The target is ADP-ribose pyrophosphatase from Hyphomicrobium: MPRDAHDEACPILHDTAHRTGPWPRAAASAVLFRGESVLLVERGSDPDAGHWSLPGGTIEAGETAEEAARREAHEETGLYGHMEGLAGVYDVIDRDDNGNVVLHYVIACYFGSAVDGQPRPASDVRQAEFVALDKLQDLRLTNGTRCVIEKAWQLLAADVAQAVAKASERE

The starting design is a minibinder of 67 residues: SMSRRSQLEILAGFLRRLLRRTSDPEERRMYEEAIRDVEAMLRGTGDEEALIRLVNSPEMKEAFQRR

Co-folded model of the target and the binder:
Amino acid sequence: MPRDAHDEACPILHDTAHRTGPWPRAAASAVLFRGESVLLVERGSDPDAGHWSLPGGTIEAGETAEEAARREAHEETGLYGHMEGLAGVYDVIDRDDNGNVVLHYVIACYFGSAVDGQPRPASDVRQAEFVALDKLQDLRLTNGTRCVIEKAWQLLAADVAQAVAKASERE
Amino acid sequence: SMSRRSQLEILAGFLRRLLRRTSDPEERRMYEEAIRDVEAMLRGTGDEEALIRLVNSPEMKEAFQRR
């Protein structure tokens, strides 16, 4: 059976156009925290319908990867982020039964904190929510999402601790 | 840039997560003390100098660098 008993086509970017290349393509995503929760989106389109992922998408000509991460977070959730840095660069590679590459995104993942406000889902997003880190196991996450979140969390916590440690020097 | 309230909320969250993941009594006491200090700061009753010393302690620095 297909995943979740759906047998609809698998339009990760909503049509077959993303399968025609050229590959690889550049994308960016945002890991935005509020307290011990992270901003996630539930995808509304198959094959990932019902799966949760980071806000993100293709980098447009003329923008930096960080700008793309910020823009995609806003487009999909209505929220901007204060970006602190790069969590990492990750590959998503799909192959057909013959081993041919049929999709390859190189994804730059930026981390930071979300601005105040409530997320509102938009675009192909069914829901947008801050999810407690200890509740991530209750969600169906797209592959690799948990690892990126954990890495970003550690990096953000280190940056915050350093900022707090230096507070008396500024005053 | 990130507000001080947001920084303290993130720090508290990180510490609570560390506390839930350790069974070592010494580490648990250390994290509990740190959480109390951060929560007092969030309430406006905290001792900033005590928090700065705690965050700069070798044990806490190691915790923030651990993966």
């Amino acid at each position: 059976m297909p995943r979740d008993a759906h047998d609809e086509a698998c339009p990760i970017l909503h049509d077959t156009a993303h399968r025609t290349g050229p590959w690889p393509r550049a994308a960016a995503s945002a890991v935005l925290f509020r307290g011990e929760s992270v901003l996630l989106v539930e995808r509304g389109s198959d094959p990932d319908a019902g799966h949760w992922s980071l806000p993100g998408g293709t980098i447009e000509a003329g923008e930096t990867a960080e700008e793309a991460a910020r823009r995609e977070a806003h487009e999909e959730t209505g929220l901007y982020g204060h970006m602190e840095g790069l969590a990492g660069v990750y590959d998503v590679i799909d192959r057909d039964d013959n081993g041919n590459v049929v999709l390859h995104y190189v994804i730059a993942c930026y981390f930071g904190s979300a601005v105040d406000g409530q997320p509102r889902p938009a675009s192909d997003v069914r829901q947008a929510e801050f999810v407690a880190l200890d509740k991530l196991q209750d969600l169906r996450l797209t592959n690799g999402t948990r690892c990126v979140i954990e890495k970003a969390w550690q990096l953000l916590a280190a940056d915050v601790a350093q900022a707090v440690a230096k507070a008396s020097e500024r005053e | 840039s990130m507000s001080r309230r947001s920084q303290l909320e993130i720090l508290a969250g990180f510490l609570r997560r560390l506390l839930r993941r350790t069974s070592d009594p010494e580490e648990r006491r250390m994290y509990e003390e740190a959480i109390r200090d951060v929560e007092a700061m969030l309430r406006g009753t905290g001792d900033e100098e005590a928090l700065i010393r705690l965050v700069n302690s070798p044990e806490m620095k190691e915790a923030f660098q651990r993966r």

The site centres on the target's last helix, where W153, L156, A157, V160, A161 and V164 form a hydrophobic strip, with the acidic E36, D134 and E150 toward one end. The binder's first helix lays I10 and F14 on the strip and offers arginines to the acids, while its third and fourth helices add further contacts. All structures and effects here are computed, not measured, and rest on how a predictive model rates each interface.

Each mutant is built on the parent sequence, meaning the best design so far, and every substitution is in the binder.

What happens with R to W at position 17, E to D at 27 and Q to A at 65? This mutant is expected to be a stronger binder. Position 17 gives up salt bridges to the target's D134 and E150, but its new ring keeps contact with L133 and reaches W153. Neither D27 nor A65 holds a target contact, so aromatic packing is the likeliest explanation, though it is not tested alone. All three substitutions enter the parent sequence.

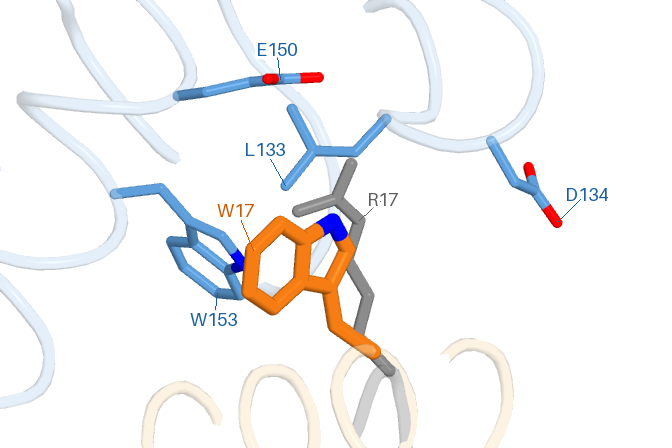
R to W at position 17, with the old side chain gray, the new one orange, and target residues L133, D134, E150 and W153 blue. In every panel, a dashed line is a polar contact in that particular model; a bond that most other predictions lack is treated as absent in the text.

How about F to R at position 14, R to I at 20 and I to R at 52? The prediction is a weaker binder. R14 still lies against the target's W153, Q154 and A157, but puts a charge on a largely nonpolar patch. I20 cannot keep the salt bridge to target E36. Either cost may outweigh the new contact between R52 and target E169.

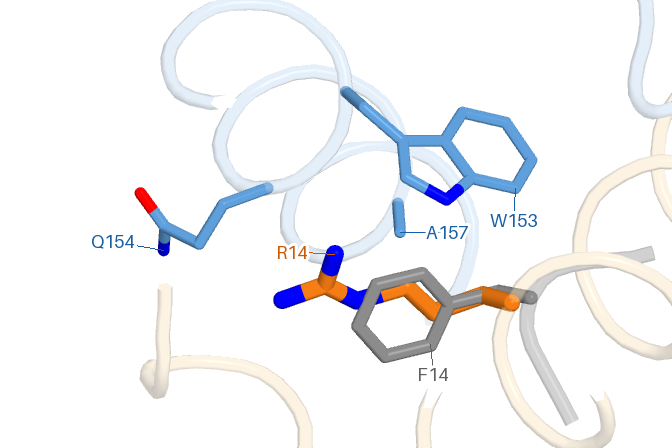
F to R at position 14, beside target residues W153, Q154 and A157.

What comes of I to V at position 52, N to R at 56 and R to G at 66? Binding is expected to stay about the same, so the parent sequence stands. R56 gains a salt bridge to the target's E169 and a hydrogen bond to its A165 backbone, while removing R66 sacrifices contacts with target L155 and D159. These may cancel out. V52 touches target S168 as isoleucine does.

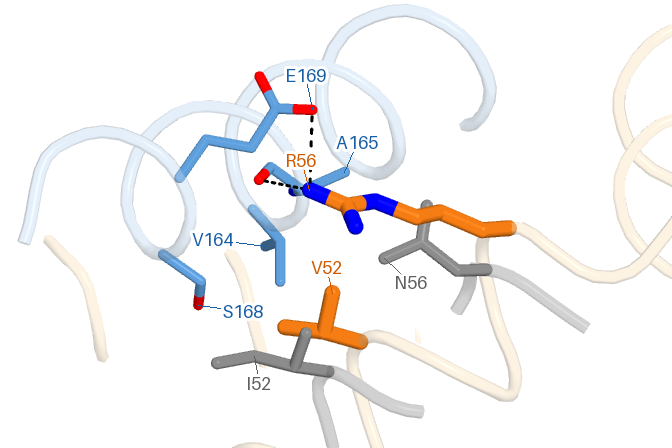
I to V at position 52 and N to R at 56, with target residues V164, A165, S168 and E169.

What do W to M at position 17, V to I at 55 and F to M at 64 do? They are expected to make a much weaker binder. M17 keeps the target's W153 but loses L133, and positions 55 and 64 both let go of the target helix. Flexible methionines seem poor replacements for the broad faces of two aromatic rings.

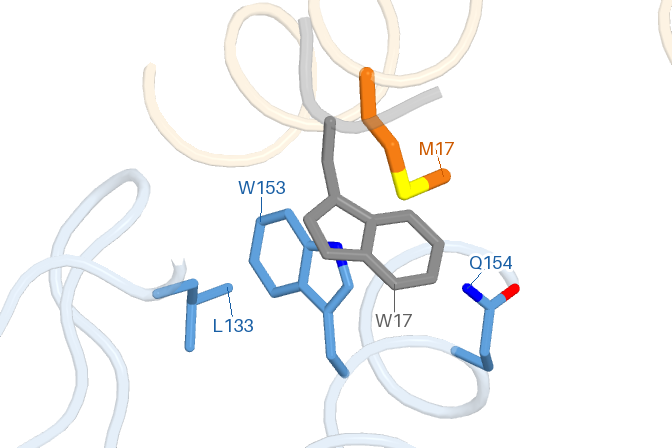
W to M at position 17, near target residues L133, W153 and Q154.

How does the design take I to E at position 10, I to Y at 52 and F to W at 64? A far weaker binder is expected, and it cannot be placed reliably on the target. In the parent sequence, I10 nestles among the target's G35, W153, L156 and V160. Burying a carboxylate there is probably costly, though the larger rings at 52 and 64 could also interfere.

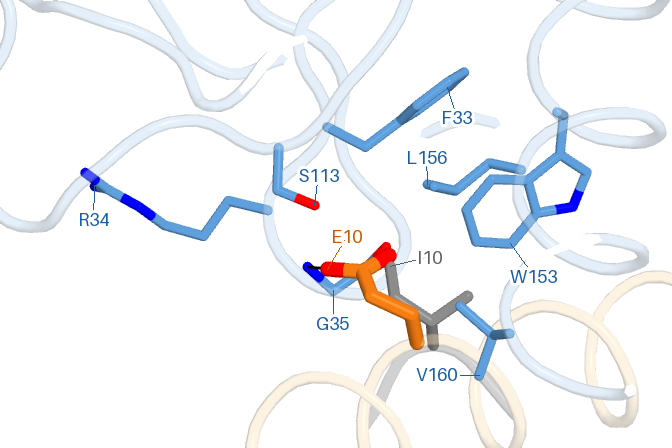
I to E at position 10, among target residues including G35, W153, L156 and V160.

And L to N at position 11, R to F at 16 and R to Q at 20? This too is predicted to be a much weaker binder, with an uncertain position on the target. The old contacts suggest why: L11 covers the target's V160 and A161, which suit a polar amide poorly, and both arginines pair with target E36, which neutral replacements cannot do through charge.

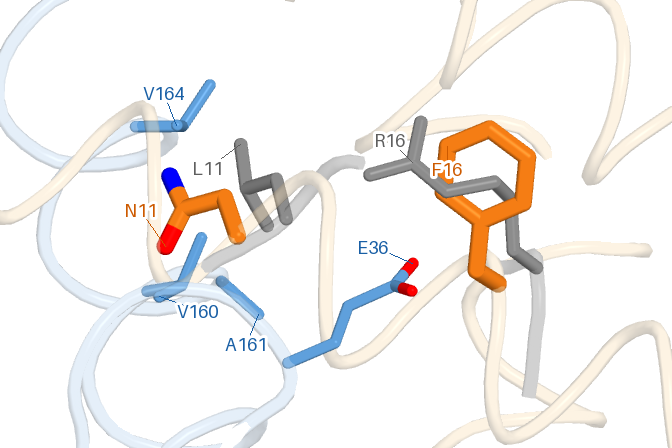
L to N at position 11 and R to F at 16, with target residues E36, V160, A161 and V164.

Where do I to E at position 10, R to P at 16 and L to A at 51 lead? To a far weaker predicted binder, with no dependable docking arrangement. Glutamate again replaces a well-packed hydrophobic residue. Proline removes a salt bridge to target E36 and, lacking a backbone amide hydrogen, may also disrupt the binder's first helix. Alanine takes hydrophobic bulk from the third.

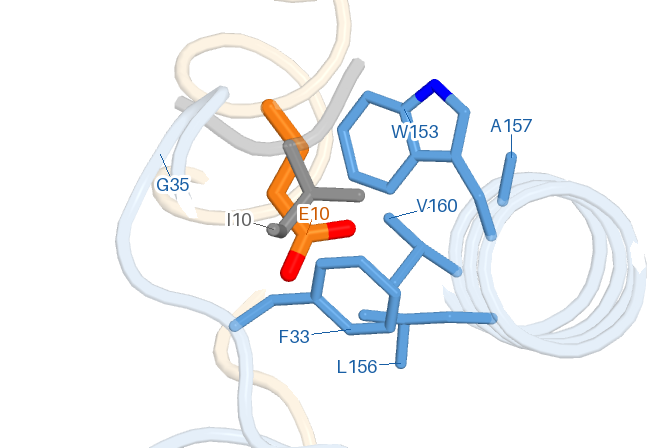
I to E at position 10, with the mutant laid onto the earlier design's pose, among target residues including G35, W153, L156 and V160.

What is the effect of L to F at position 11, R to L at 20 and V to N at 55? The mutant is expected to be a weaker binder. F11 extends its packing to target V164, but L20 forfeits the salt bridge to target E36. N55 trades nonpolar contact with target A161 for a hydrogen bond to its backbone, which may not repay the cost of stripping water from an amide.

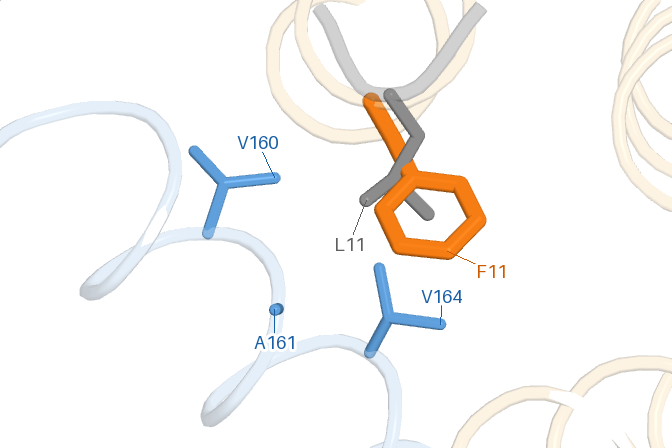
L to F at position 11, facing target residues V160, A161 and V164.

What about L to I at position 11, I to M at 52 and N to Y at 56? Expect a weaker binder here as well. Y56 adds hydrogen bonds to the target's A165 and E169, and M52 stays on target S168. However, both I11 and the unchanged V55 lose target A161. Covering the middle of the strip may matter more than adding bonds at its far end.

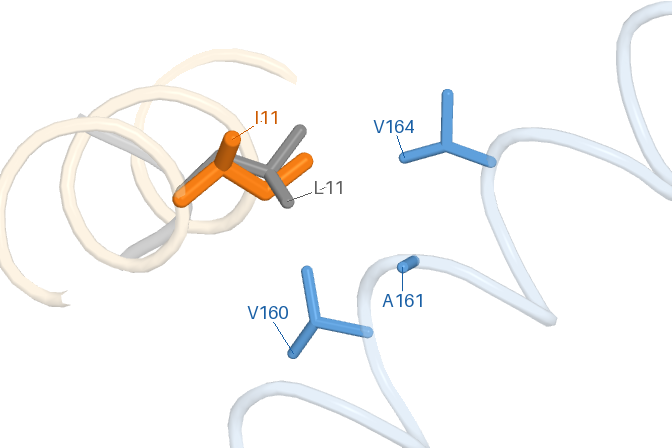
L to I at position 11, with target residues V160, A161 and V164.

How do S to L at position 1, L to H at 11 and N to F at 56 fare? The expected result is a much weaker binder, without a trustworthy pose to inspect. S1 and N56 only graze the target in the parent sequence, so suspicion falls on the polar histidine, which replaces leucine over the target's V160 and A161.

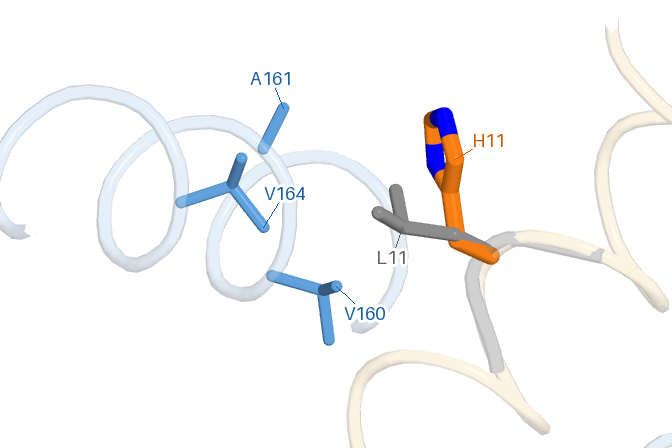
L to H at position 11, beside target residues V160, A161 and V164.

What follows from I to L at position 10, L to F at 11 and N to A at 56? Together they give a far weaker binder in the prediction. L10 loses the target's W153 and picks up its F33 and R34, while F11 reaches its V164. The binder's Q7, F14 and F64 each shed a contact, suggesting that reshaping two neighbours disturbs the wider fit even when both stay hydrophobic.

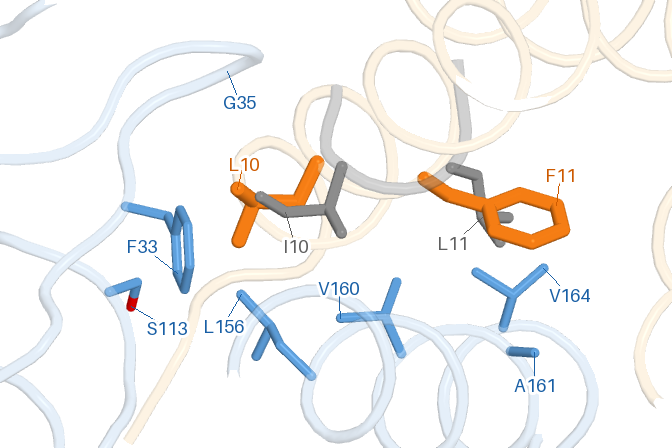
I to L at position 10 and L to F at 11, with target residues including F33, L156, V160 and V164.

What happens with L to F at position 15, I to V at 52 and V to I at 55? A stronger binder is expected. On the third helix, position 52 shifts from the target's S168 to A165, and I55 brings a larger side chain to target A161. F15 has no lasting target contact, so any contribution may come through the binder's own fold. V52 and I55 each appear in earlier mutants that bring no gain, and no single substitution can take the credit. All three join the parent sequence.

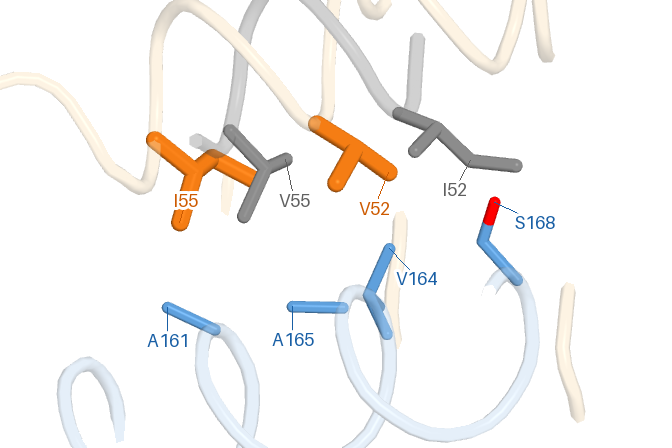
I to V at position 52 and V to I at 55, along target residues A161, V164, A165 and S168.

How does this parent sequence respond to R to Q at position 16, N to D at 56 and F to I at 64? It is expected to become a much weaker binder. F64 covers the target's A157, A158 and A161 and makes a backbone hydrogen bond with its Q154, and I64 keeps none of this. Q16 also loses the salt bridge to target E36. Position 56 remains marginal, making the other two the likelier causes.

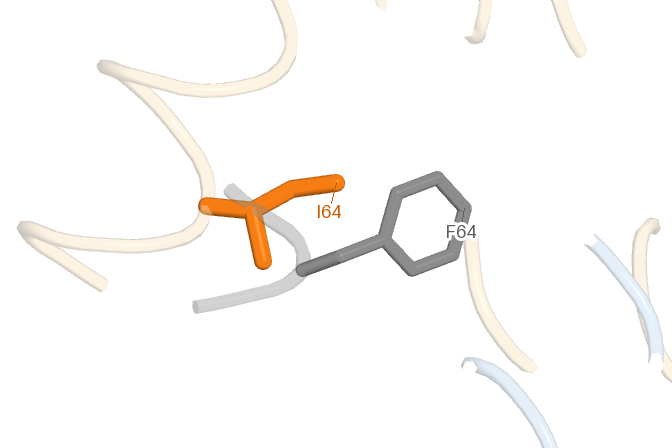
F to I at position 64, with the old binder laid onto the new pose and no target residue near enough to draw.

What of Q to M at position 7, F to L at 14 and R to Q at 20? The prediction points to a far weaker binder. L14 retains the target's A157 but loses W153 and Q154, presumably because it lacks the ring's reach. Q20 gives up target E36 and D134, and M7 loses target V164, so contacts thin out along the first helix.

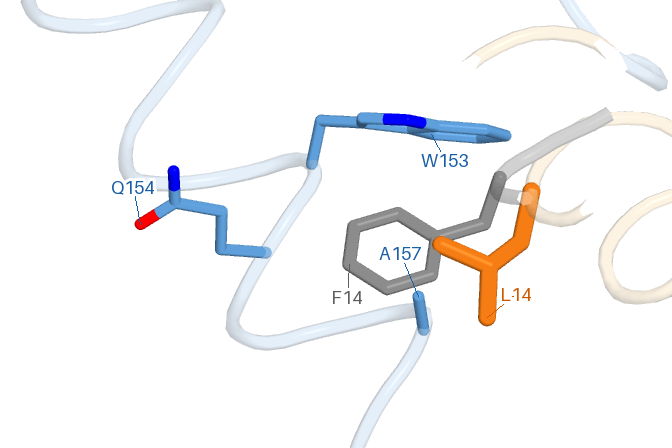
F to L at position 14, near target residues W153, Q154 and A157.

Where do S to M at position 1, I to L at 10 and V to L at 52 leave the design? It is expected to be a weaker binder, and the contacts do not explain why. M1 stays clear of the target, L10 keeps its partners and adds target A157, and L52 adds target V164 and S168. Touching more residues need not mean fitting better.

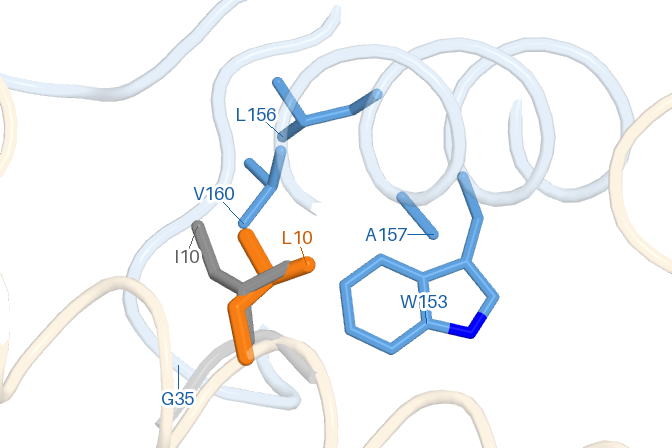
I to L at position 10, among target residues G35, W153, L156, A157 and V160.

What do F to Y at position 14, I to M at 55 and F to M at 64 bring? A weaker binder is the expectation. M55 spreads onto target A165, but Y14 loses target Q154, and M64 only brushes the alanine patch that phenylalanine covers. The binder's R21 also loses its salt bridge to target E150. The missing ring at 64 is again a plausible contributor.

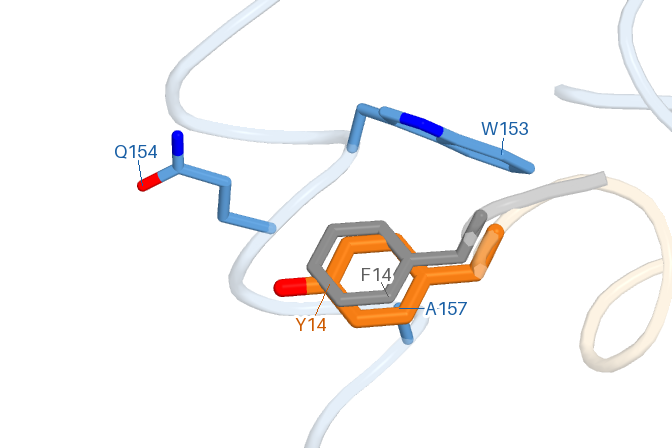
F to Y at position 14, with target residues W153, Q154 and A157.

How about R to A at position 4, L to I at 11 and R to K at 21? This combination is expected to be a much weaker binder. I11 again loses target A161, this time touching V164 instead. K21 keeps its charge but not the salt bridge to target E150, perhaps because lysine is shorter than arginine. Position 4 gives up only glancing contacts.

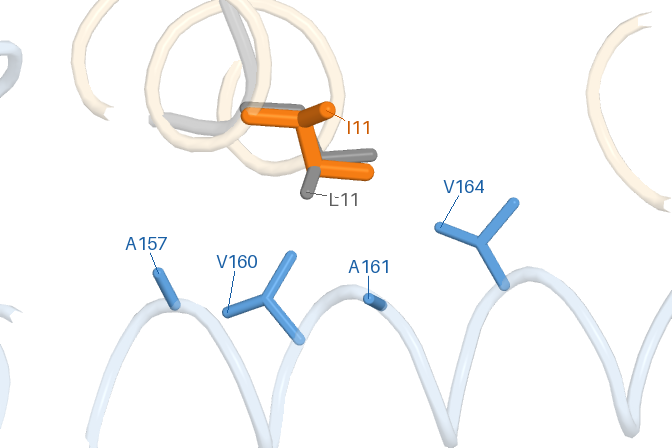
L to I at position 11, beside target residues A157, V160, A161 and V164.

What results from S to G at position 1, F to L at 14 and I to T at 55? A far weaker binder is predicted. Leucine at 14 once more loses the target's W153 and Q154, and the smaller, polar T55 hardly reaches target A161. The binder's W17 and R21 also release target E150. Lost packing probably matters more than the change at the loose N terminus.

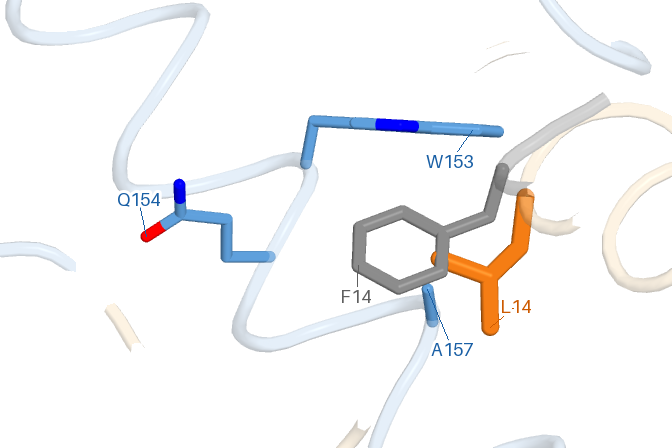
F to L at position 14, facing target residues W153, Q154 and A157.

What comes of Q to M at position 7, G to A at 13 and R to Q at 21? The mutant is expected to be about as strong a binder as the parent sequence, and is not kept. M7 preserves contact with the target's V160 and V164, and A13 settles against its E36 and W153. That packing may offset the salt bridges lost at binder positions 16 and 21.

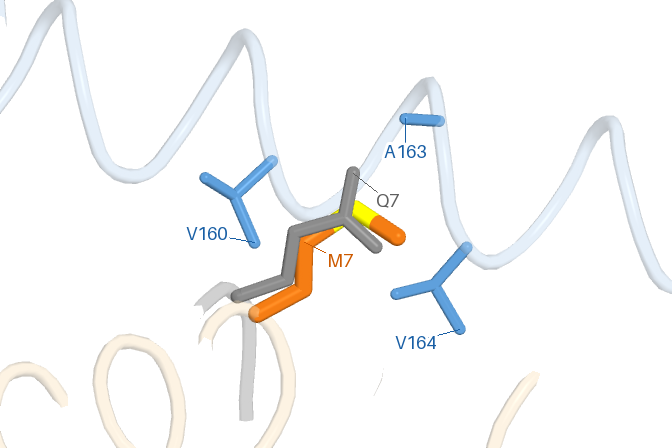
Q to M at position 7, with target residues V160, A163 and V164.

The best design overall, expected to be a much stronger binder than the start, carries the new residues F15, W17, D27, V52, I55 and A65: SMSRRSQLEILAGFFRWLLRRTSDPEDRRMYEEAIRDVEAMLRGTGDEEALVRLINSPEMKEAFARR

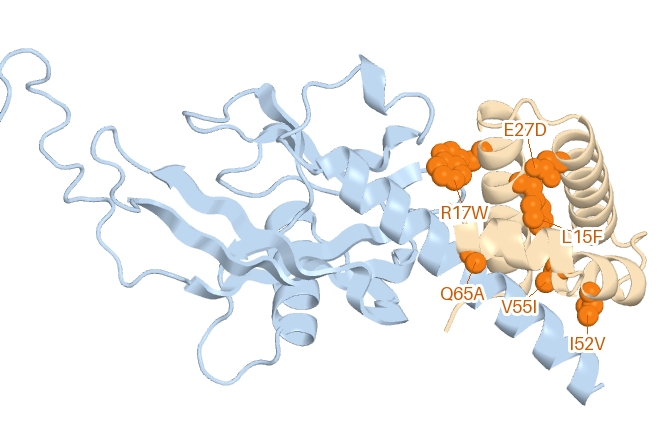
The final complex, with the target pale blue, the binder pale orange and side chains that differ from the start as orange spheres.

For this target, the predictions favor closely fitted hydrophobic side chains along its last helix. The binder's I10 sits against target W153, L156 and V160, and its L11 against target V160 and A161, while I55 and V52 cover target A161 and A165. Aromatic rings are preferred at three binder positions: F14 and W17 against target W153, and F64 over the target's alanine patch. At the edge, arginines at 16 and 20 pair with target E36 and one at 21 with target E150, although the bridges from 16 and 21 appear replaceable in one combination.

Because the substitutions come in groups, these preferences are inferences. They argue against charged or polar residues at 10 and 11, against removing the rings at 14, 17 or 64, and against giving up R20. Even swaps between leucine and isoleucine at 10 or 11 appear only in mutants predicted to bind more weakly, so this surface seems to want the matching shape as well as hydrophobic character.